# Antibody substitutions against an Emticicia monooxygenase

The target was an antibiotic biosynthesis monooxygenase from Emticicia. Its site lay mainly near the C-terminus, where a helical stretch rich in charged residues ran into a segment of prolines and phenylalanines. The binder was an antibody Fv. All structures and outcomes here were computed rather than measured, so every effect on binding is a prediction.

Target sequence: MKIFLLLTGLLCFQQLAFSQNKVLEIVTIEIKEGTNKDFEDAITKAKAVISKAKGFISYEAKHCIEQENKYVFLIYWESVEAHMKGFRESDLYKEYRSFLAPFFKTPPVVQHFN

Starting design: VH: QVQLLESGAELARPGASVKLSCKASGYTFTRYAMQWVRQRPGQGLEWIGAIFLNIGRTRYSQKFKGKATLTADTSSSTASMQLSSLASEDSAVYYCAREGMGLDYWGQGTSVTVSS VL: DIQMTQSPSSLSASLGGKVTITCKANQDIYDELAWYQHKPGKGPRLLIYYASKLESGISSRFSGSGSGRDYSFSISNLEPEDAATYYCLQYAVLPYTFGGGTKLEIK

Predicted complex (target, then binder):
Amino acid sequence: MKIFLLLTGLLCFQQLAFSQNKVLEIVTIEIKEGTNKDFEDAITKAKAVISKAKGFISYEAKHCIEQENKYVFLIYWESVEAHMKGFRESDLYKEYRSFLAPFFKTPPVVQHFN
Amino acid sequence: QVQLLESGAELARPGASVKLSCKASGYTFTRYAMQWVRQRPGQGLEWIGAIFLNIGRTRYSQKFKGKATLTADTSSSTASMQLSSLASEDSAVYYCAREGMGLDYWGQGTSVTVSS
Amino acid sequence: DIQMTQSPSSLSASLGGKVTITCKANQDIYDELAWYQHKPGKGPRLLIYYASKLESGISSRFSGSGSGRDYSFSISNLEPEDAATYYCLQYAVLPYTFGGGTKLEIK
Repeated sequence: MKIFLLLTGLLCFQQLAFSQNKVLEIVTIEIKEGTNKDFEDAITKAKAVISKAKGFISYEAKHCIEQENKYVFLIYWESVEAHMKGFRESDLYKEYRSFLAPFFKTPPVVQHFN
Repeated sequence: QVQLLESGAELARPGASVKLSCKASGYTFTRYAMQWVRQRPGQGLEWIGAIFLNIGRTRYSQKFKGKATLTADTSSSTASMQLSSLASEDSAVYYCAREGMGLDYWGQGTSVTVSS
Repeated sequence: DIQMTQSPSSLSASLGGKVTITCKANQDIYDELAWYQHKPGKGPRLLIYYASKLESGISSRFSGSGSGRDYSFSISNLEPEDAATYYCLQYAVLPYTFGGGTKLEIK
């Protein structure tokens, strides 16, 4: 009985902690054929720019193993507002975008997760 | 204070080439792409291409591949477009525009007239 | 390439009135859409970016809305200087593409 109550309380605390925190932005990108190396070099430069944004937490880029021209970015923000309003409306975003946009084959798909 | 000053009007014969220039000021030239757009008489706006100075790449609309060549001189903050093998269809006003959120600052336009 | 269908191609409106212009993309462009005013002899002027954000120095009589593929642009309290051709631009992916334009005349 007491062990159940302690485990139940711990699970509730963990769920509350998850619900209060940072937001994951997932960007799915398809690039023009034959541009992978140049795109990956551009990601390095773009990462340095976005890392200056207020409310930015972390950034990873992953290359799809099965699809040569497909990438995902995994970007943590303090909030959706930090990304969508703070960053996306800033001069930092203009610079960030200018490194990456030349490579897009289709419009990137942007989604947020909590 | 961002300004894009385009070169003066051009009159050319068919088969000739012209080089249009766009001098940028009021911002860090290499941080923003320079775009080129044209408008033929009575027509809408057409995107020609872009030069991305920060990564050293150019991109062209399929229609303008082989017609337009984009270059830039970072020491003078000047973007240029050469139009080759001019025909009457190339008569238009040509704009340079900086890429921020969309094309946020534009030059005044350069008129190119191709006549025999 | 992304196609932008802008309508109407022309319209006339009275001073003090309101007009609405639409652009439809053939695929999602995720609000990477801008609206321009273009008058003869001048370079186009950016009015709205990111579908709904008013450019600095532009009157709040201009507004934009929409998402996904469907976008709208409005001018309220029409003034004589609003007579111009208006264009949407998608800047989500190269090649960037303009709508066909809307010529606005003020009666």

Residues are numbered sequentially along each chain, not by an antibody scheme. Each mutant was built on and compared with the current lead, the best design up to that point.

## Heavy-chain R57S + light-chain A92W

The modelled interface deteriorated sharply with R57S + A92W. Heavy-chain Arg57 had formed a salt bridge with target Asp38 and rested against target Phe103, while light-chain Ala92 had touched target Pro107. Serine may have been too short, or tryptophan too bulky, but the mutant could not be placed reliably and neither substitution was tested alone.

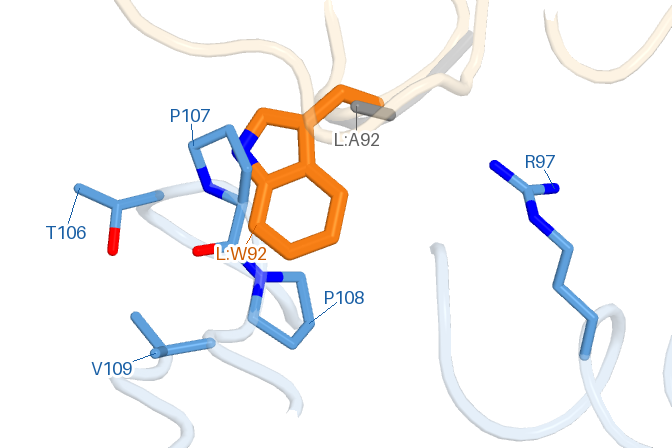
Light-chain A92W is overlaid on the earlier pose, with the old side chain gray, the new one orange and target residues, including Thr106, Pro107 and Pro108, blue. These views use one predicted model apiece and draw its polar contacts as dashes; the description keeps to bonds found in a majority of the models.

## Heavy-chain G100R

G100R made the modelled interface much worse. Heavy-chain Gly100 had only grazed target Lys94, and no dependable binding arrangement emerged with arginine. A large side chain may not have fitted, or the loop may have needed glycine's backbone freedom.

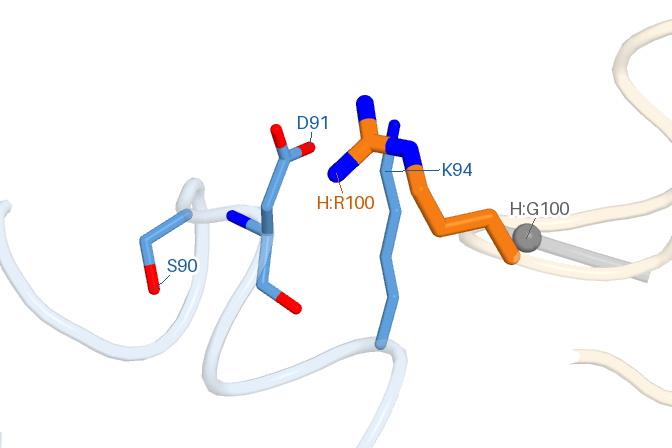
Heavy-chain G100R is superimposed on the earlier pose near target Ser90, Asp91 and Lys94.

## Heavy-chain D104Y + light-chain V93Q

With D104Y + V93Q, the modelled interface deteriorated severely. Tyrosine removed the charge that had paired heavy-chain Asp104 with target Lys94. Glutamine put a polar group where light-chain Val93 had nestled along the target loop from Phe104 to Pro107. Either could have hurt, and the mutant's placement was too uncertain to tell.

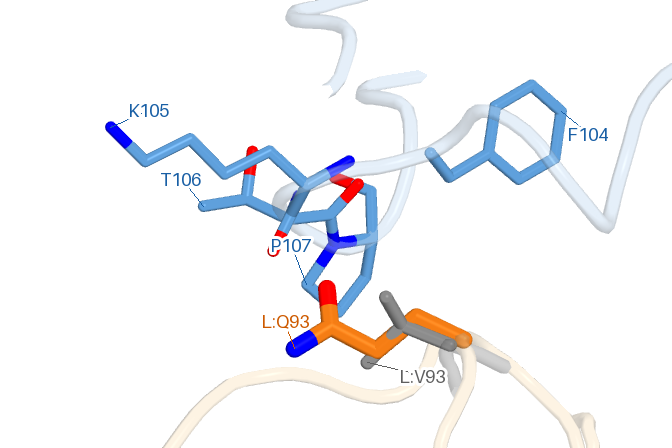
Light-chain V93Q is laid over the earlier pose beside target Phe104, Lys105, Thr106 and Pro107.

## Heavy-chain N54Y

The modelled interface deteriorated with N54Y. Heavy-chain Asn54 had hydrogen-bonded to target Ser98 and leaned on target Phe99. Tyrosine packed against both and bonded to their backbones, while its own backbone bonded to target Lys45.

Elsewhere, light-chain Tyr30 lost contact with target Val109, light-chain Tyr50 lost its hydrogen bond to target Arg88, and heavy-chain Arg59 approached the like-charged target Lys32. The ring may have gained local contacts at the expense of the wider fit.

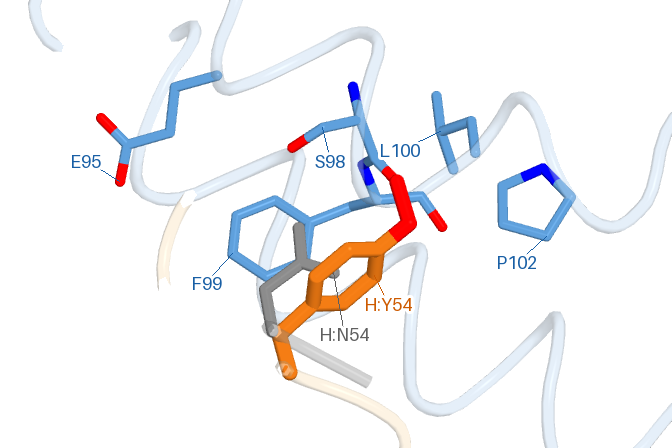
Heavy-chain N54Y is shown with target Ser98, Phe99 and Pro102.

## Heavy-chain F52Y

F52Y improved the modelled interface, and this mutant became the current lead. Tyrosine lay against target Pro102 as phenylalanine had, keeping a favorable pairing of an aromatic ring with proline. The hydroxyl had no evident partner, and light-chain Glu32 lost its salt bridge to target Arg97, so the contacts did not explain the gain.

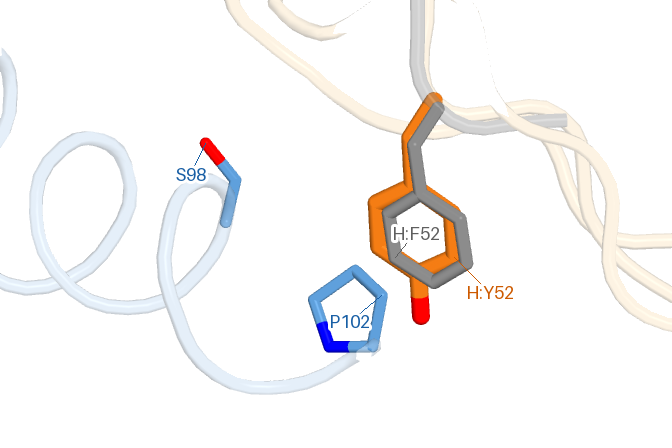
Heavy-chain F52Y appears beside target Ser98 and Pro102.

## Heavy-chain E99R + light-chain D28S

E99R + D28S caused a large deterioration, leaving no trustworthy model of the complex. Heavy-chain Glu99 had formed a salt bridge with target Arg97, whereas light-chain Asp28 had merely brushed target Pro107. Setting one arginine opposite another was the likelier cause, although the pair did not isolate it.

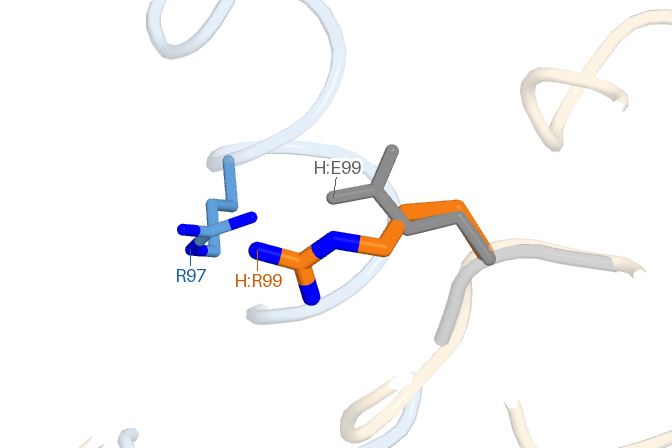
Heavy-chain E99R is overlaid on the earlier pose next to target Arg97.

## Heavy-chain M101Y + light-chain Y50K

The modelled interface worsened under M101Y + Y50K. Heavy-chain Tyr101 kept methionine's packing against target Glu89, Tyr93 and Lys94 and added hydrogen bonds to the target backbone from Arg88 to Ser90. Light-chain Tyr50, however, had touched target Met84 and Arg88 and hydrogen-bonded to the latter, and lysine replaced this with a positive charge near that arginine. Light-chain Lys53 also lost its packing against target Glu89. Repulsion and lost contacts plausibly outweighed the new bonds.

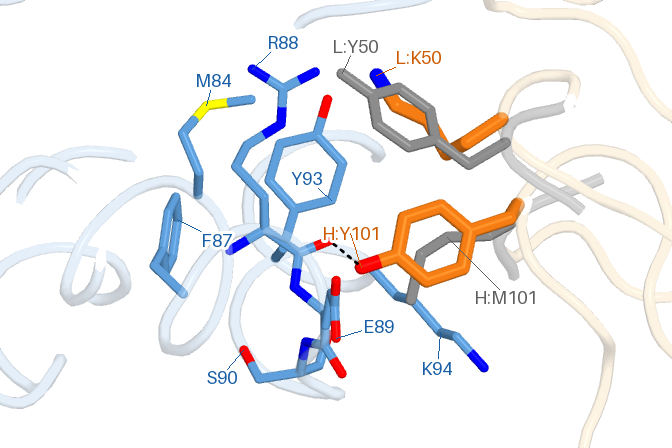
Heavy-chain M101Y and light-chain Y50K are shown among target Met84, Arg88, Glu89, Tyr93 and Lys94.

## Heavy-chain N54S

N54S left the modelled interface essentially unchanged and was not carried forward. Serine kept asparagine's hydrogen bond to target Ser98 and its contact with target Phe99, adding a bond to the Ser98 backbone. Either small polar residue seemed to suit this spot better than tyrosine.

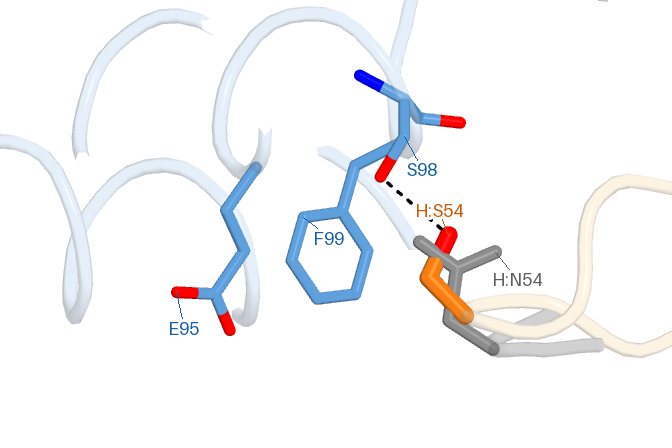
Heavy-chain N54S is drawn with target Glu95, Ser98 and Phe99.

## Heavy-chain R31H + light-chain K53H

With R31H + K53H, the modelled interface deteriorated greatly, and the antibody's position became uncertain. Heavy-chain Arg31 had formed a salt bridge with target Glu95, as had light-chain Lys53 with target Glu89. Histidine, shorter and mostly uncharged at neutral pH, probably replaced these residues poorly, though the share of each substitution was unknown.

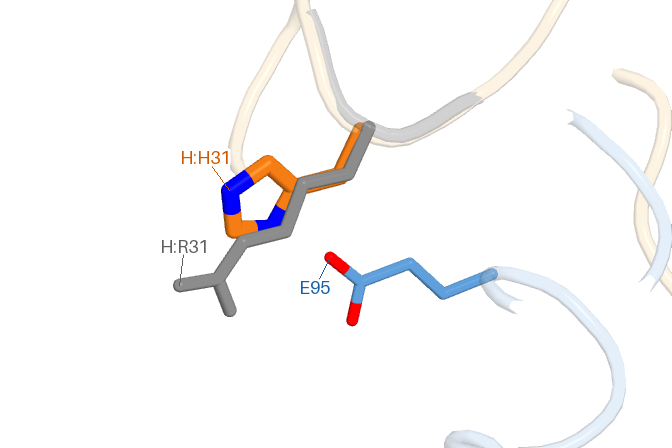
Heavy-chain R31H is superimposed on the earlier pose beside target Glu95.

## Heavy-chain E99Y

E99Y produced a steep deterioration in the modelled interface. Tyrosine could not supply the salt bridge from heavy-chain Glu99 to target Arg97, and no reliable pose was found. As a lone substitution, it gave more direct evidence that this position favored an acid.

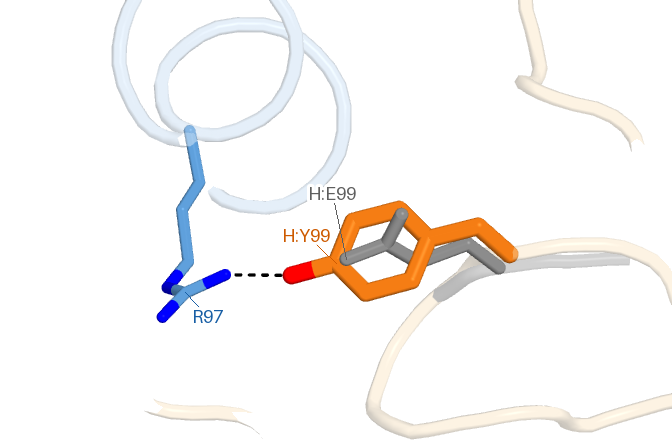
Heavy-chain E99Y is shown with target Arg97.

## Heavy-chain G100R on the F52Y background

Repeated on the current lead, G100R again made the modelled interface far worse. Glycine's faint contact with target Lys94 gave way to a complex that could not be modelled with confidence. Heavy-chain Tyr52 evidently did not make the arginine acceptable.

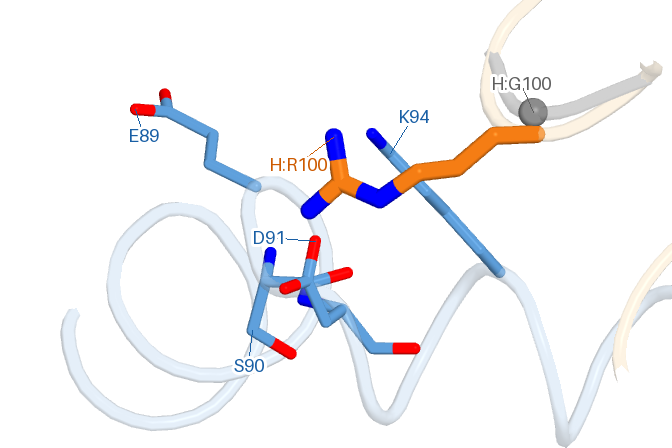
Heavy-chain G100R is laid over the earlier pose near target Glu89, Ser90, Asp91 and Lys94.

## Heavy-chain Y52L + R59K

The modelled interface deteriorated with Y52L + R59K. Leucine still touched target Pro102, but without an aromatic face. Heavy-chain Arg59 had packed against that proline and hydrogen-bonded to its backbone, whereas lysine did neither and sat near the like-charged target Lys32. Gains elsewhere, including a restored salt bridge from light-chain Glu32 to target Arg97, did not compensate.

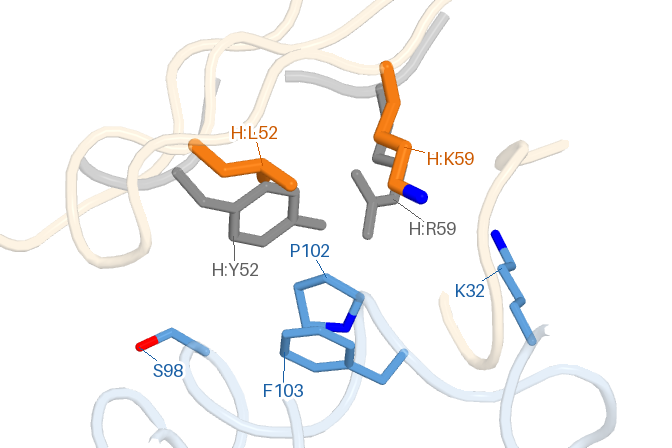
Heavy-chain Y52L and R59K appear with target Lys32, Ser98, Pro102 and Phe103.

## Heavy-chain Y52H + G100E

Y52H + G100E brought a severe deterioration, with no credible placement of the antibody. Histidine offered target Pro102 a smaller, more polar ring, and glutamate replaced the glycine beside target Lys94. Both charges had now fared badly at heavy-chain position 100, suggesting a constraint of space or backbone shape, although histidine may have contributed here.

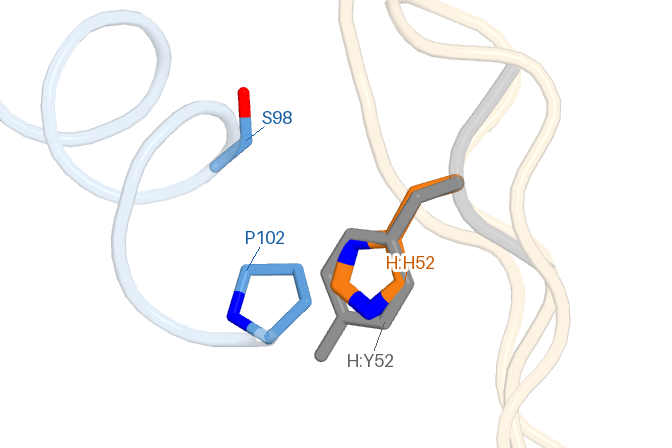
Heavy-chain Y52H is overlaid on the earlier pose beside target Ser98 and Pro102.

## Heavy-chain R59K

With R59K alone, the modelled interface held steady, and the current lead was retained. This time lysine reproduced arginine's packing and backbone hydrogen bond at target Pro102. The deterioration with Y52L + R59K therefore probably came from the leucine, by itself or in combination.

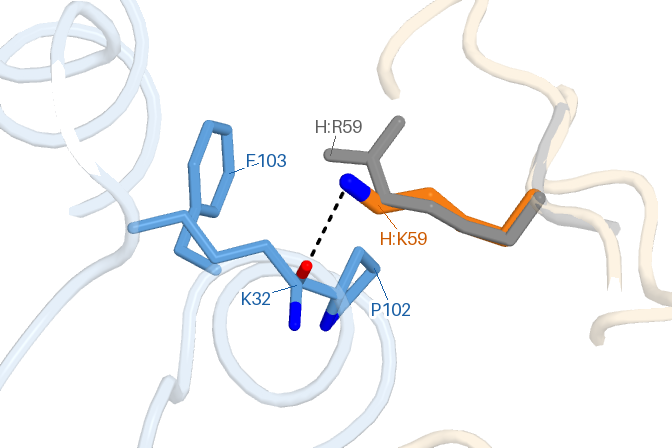
Heavy-chain R59K is drawn with target Lys32, Pro102 and Phe103.

## Heavy-chain R31K

The modelled interface improved with R31K, which joined F52Y in the current lead. Lysine preserved arginine's packing and salt bridge with target Glu95, and its backbone gained a hydrogen bond to target Ser98. The slimmer cation may have let the loop settle more closely against the target helix.

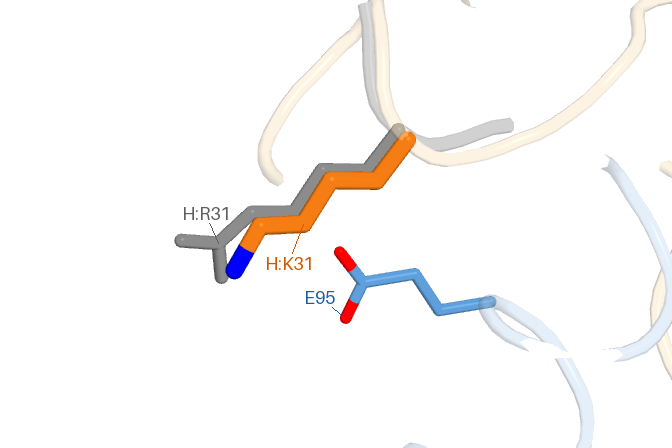
Heavy-chain R31K is shown beside target Glu95.

## Heavy-chain R57I + M101I

R57I + M101I improved the modelled interface, and both substitutions entered the current lead. Heavy-chain Ile57 gave up arginine's salt bridge with target Asp38 and lay against target Phe103. Heavy-chain Ile101 kept methionine's contacts with target Glu89, Tyr93 and Lys94, while heavy-chain Asn54 gained packing against target Ser98. A nonpolar partner for the phenylalanine or a less flexible replacement for methionine could have helped, but their effects were not separated.

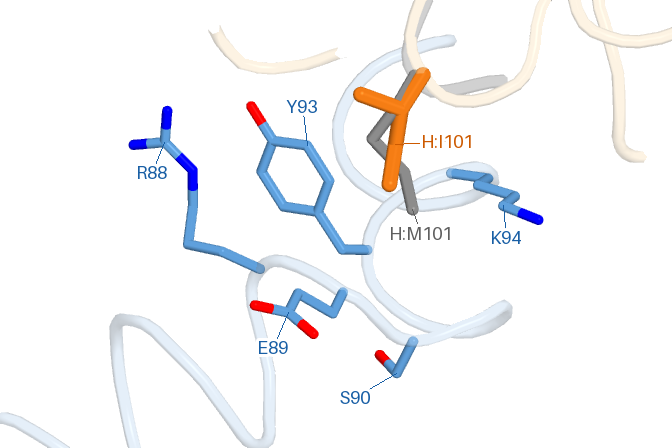
Heavy-chain M101I appears among target Arg88, Glu89, Tyr93 and Lys94.

## Heavy-chain E99W + light-chain V93L

Under E99W + V93L, the modelled interface deteriorated sharply. Heavy-chain Trp99 traded the salt bridge with target Arg97 for packing against target Lys94 and Arg97 and a hydrogen bond to the Lys94 backbone. Light-chain Leu93 touched the same target loop residues as valine had.

Light-chain Glu32 regained its bridge to target Arg97, but heavy-chain Lys31 and Asn54 lost their hydrogen bonds to target Ser98, and light-chain Tyr30 left target Val109. Given the E99Y result, the missing acid was the likelier cause, though leucine could not be cleared.

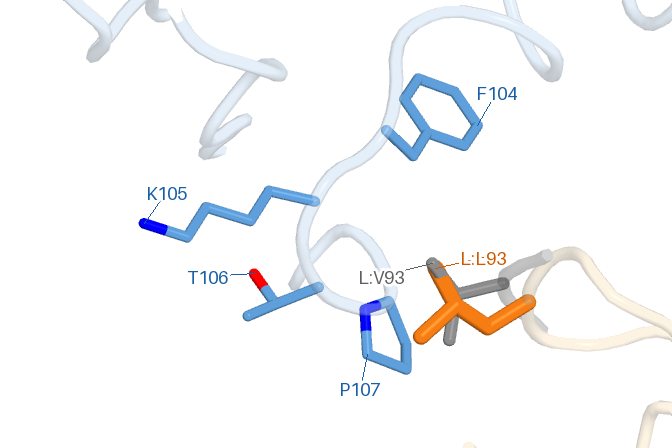
Light-chain V93L is shown along target Phe104, Lys105, Thr106 and Pro107.

## Heavy-chain E99D + light-chain E32Q

E99D + E32Q led to a poorer modelled interface. Heavy-chain Asp99 maintained the salt bridge to target Arg97, but light-chain Gln32 lost glutamate's bridge to target Arg88 and only skimmed target Pro108. Contacts gained elsewhere, including a hydrogen bond from the heavy-chain Gly100 backbone to target Arg97, were not enough. The lost charge was a plausible cause, although aspartate's shorter reach may also have mattered.

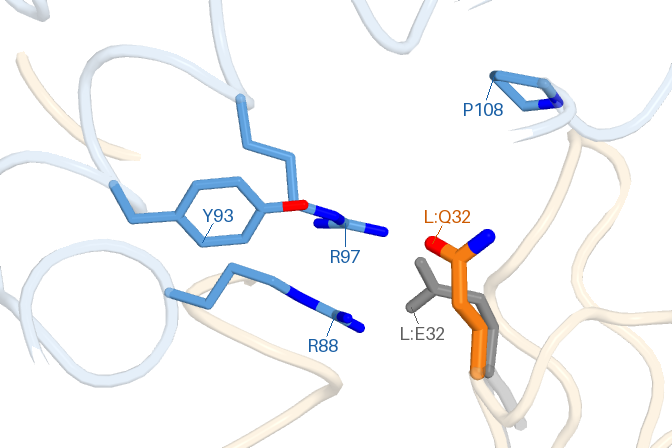
Light-chain E32Q is drawn with target Arg88, Tyr93, Arg97 and Pro108.

## The resulting design

The best design carried heavy-chain R31K + F52Y + R57I + M101I with an unchanged light chain. Its modelled interface was confidently predicted and far better than that of the starting design.

Final design: VH: QVQLLESGAELARPGASVKLSCKASGYTFTKYAMQWVRQRPGQGLEWIGAIYLNIGITRYSQKFKGKATLTADTSSSTASMQLSSLASEDSAVYYCAREGIGLDYWGQGTSVTVSS VL: DIQMTQSPSSLSASLGGKVTITCKANQDIYDELAWYQHKPGKGPRLLIYYASKLESGISSRFSGSGSGRDYSFSISNLEPEDAATYYCLQYAVLPYTFGGGTKLEIK

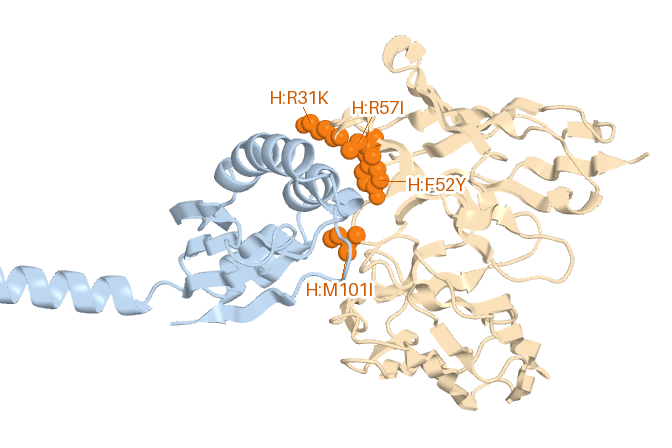
The whole final complex is shown with the target pale blue, the binder pale orange and the side chains that differ from the start as orange spheres.

## What this target wants from a binder

Along the target's helical stretch, the predictions favored complementary charges. The best-supported requirement was an acid at heavy-chain position 99, facing target Arg97. Paired substitutions also argued for keeping heavy-chain Asp104 opposite target Lys94, light-chain Glu32 and Tyr50 at target Arg88, and light-chain Lys53 opposite target Glu89. Lysine was preferred at heavy-chain position 31, beside target Glu95, although that salt bridge was absent from the final model. A small polar residue at heavy-chain position 54 suited target Ser98.

Around the prolines and phenylalanines, the predictions favored aromatic and compact nonpolar side chains. Heavy-chain Tyr52 covered target Pro102, supported by arginine or lysine at heavy-chain position 59, while light-chain Ala92 and Val93 met the loop around target Pro107. Heavy-chain Ile57 and Ile101, against target Phe103 and Tyr93 respectively, were favored as a pair.

The predictions disfavored removing the acid at heavy-chain position 99, replacing heavy-chain Gly100 with a large charged residue, putting tyrosine at heavy-chain position 54 and, less certainly, placing a cation beside target Arg88. New local contacts were a poor guide when established ones were lost elsewhere.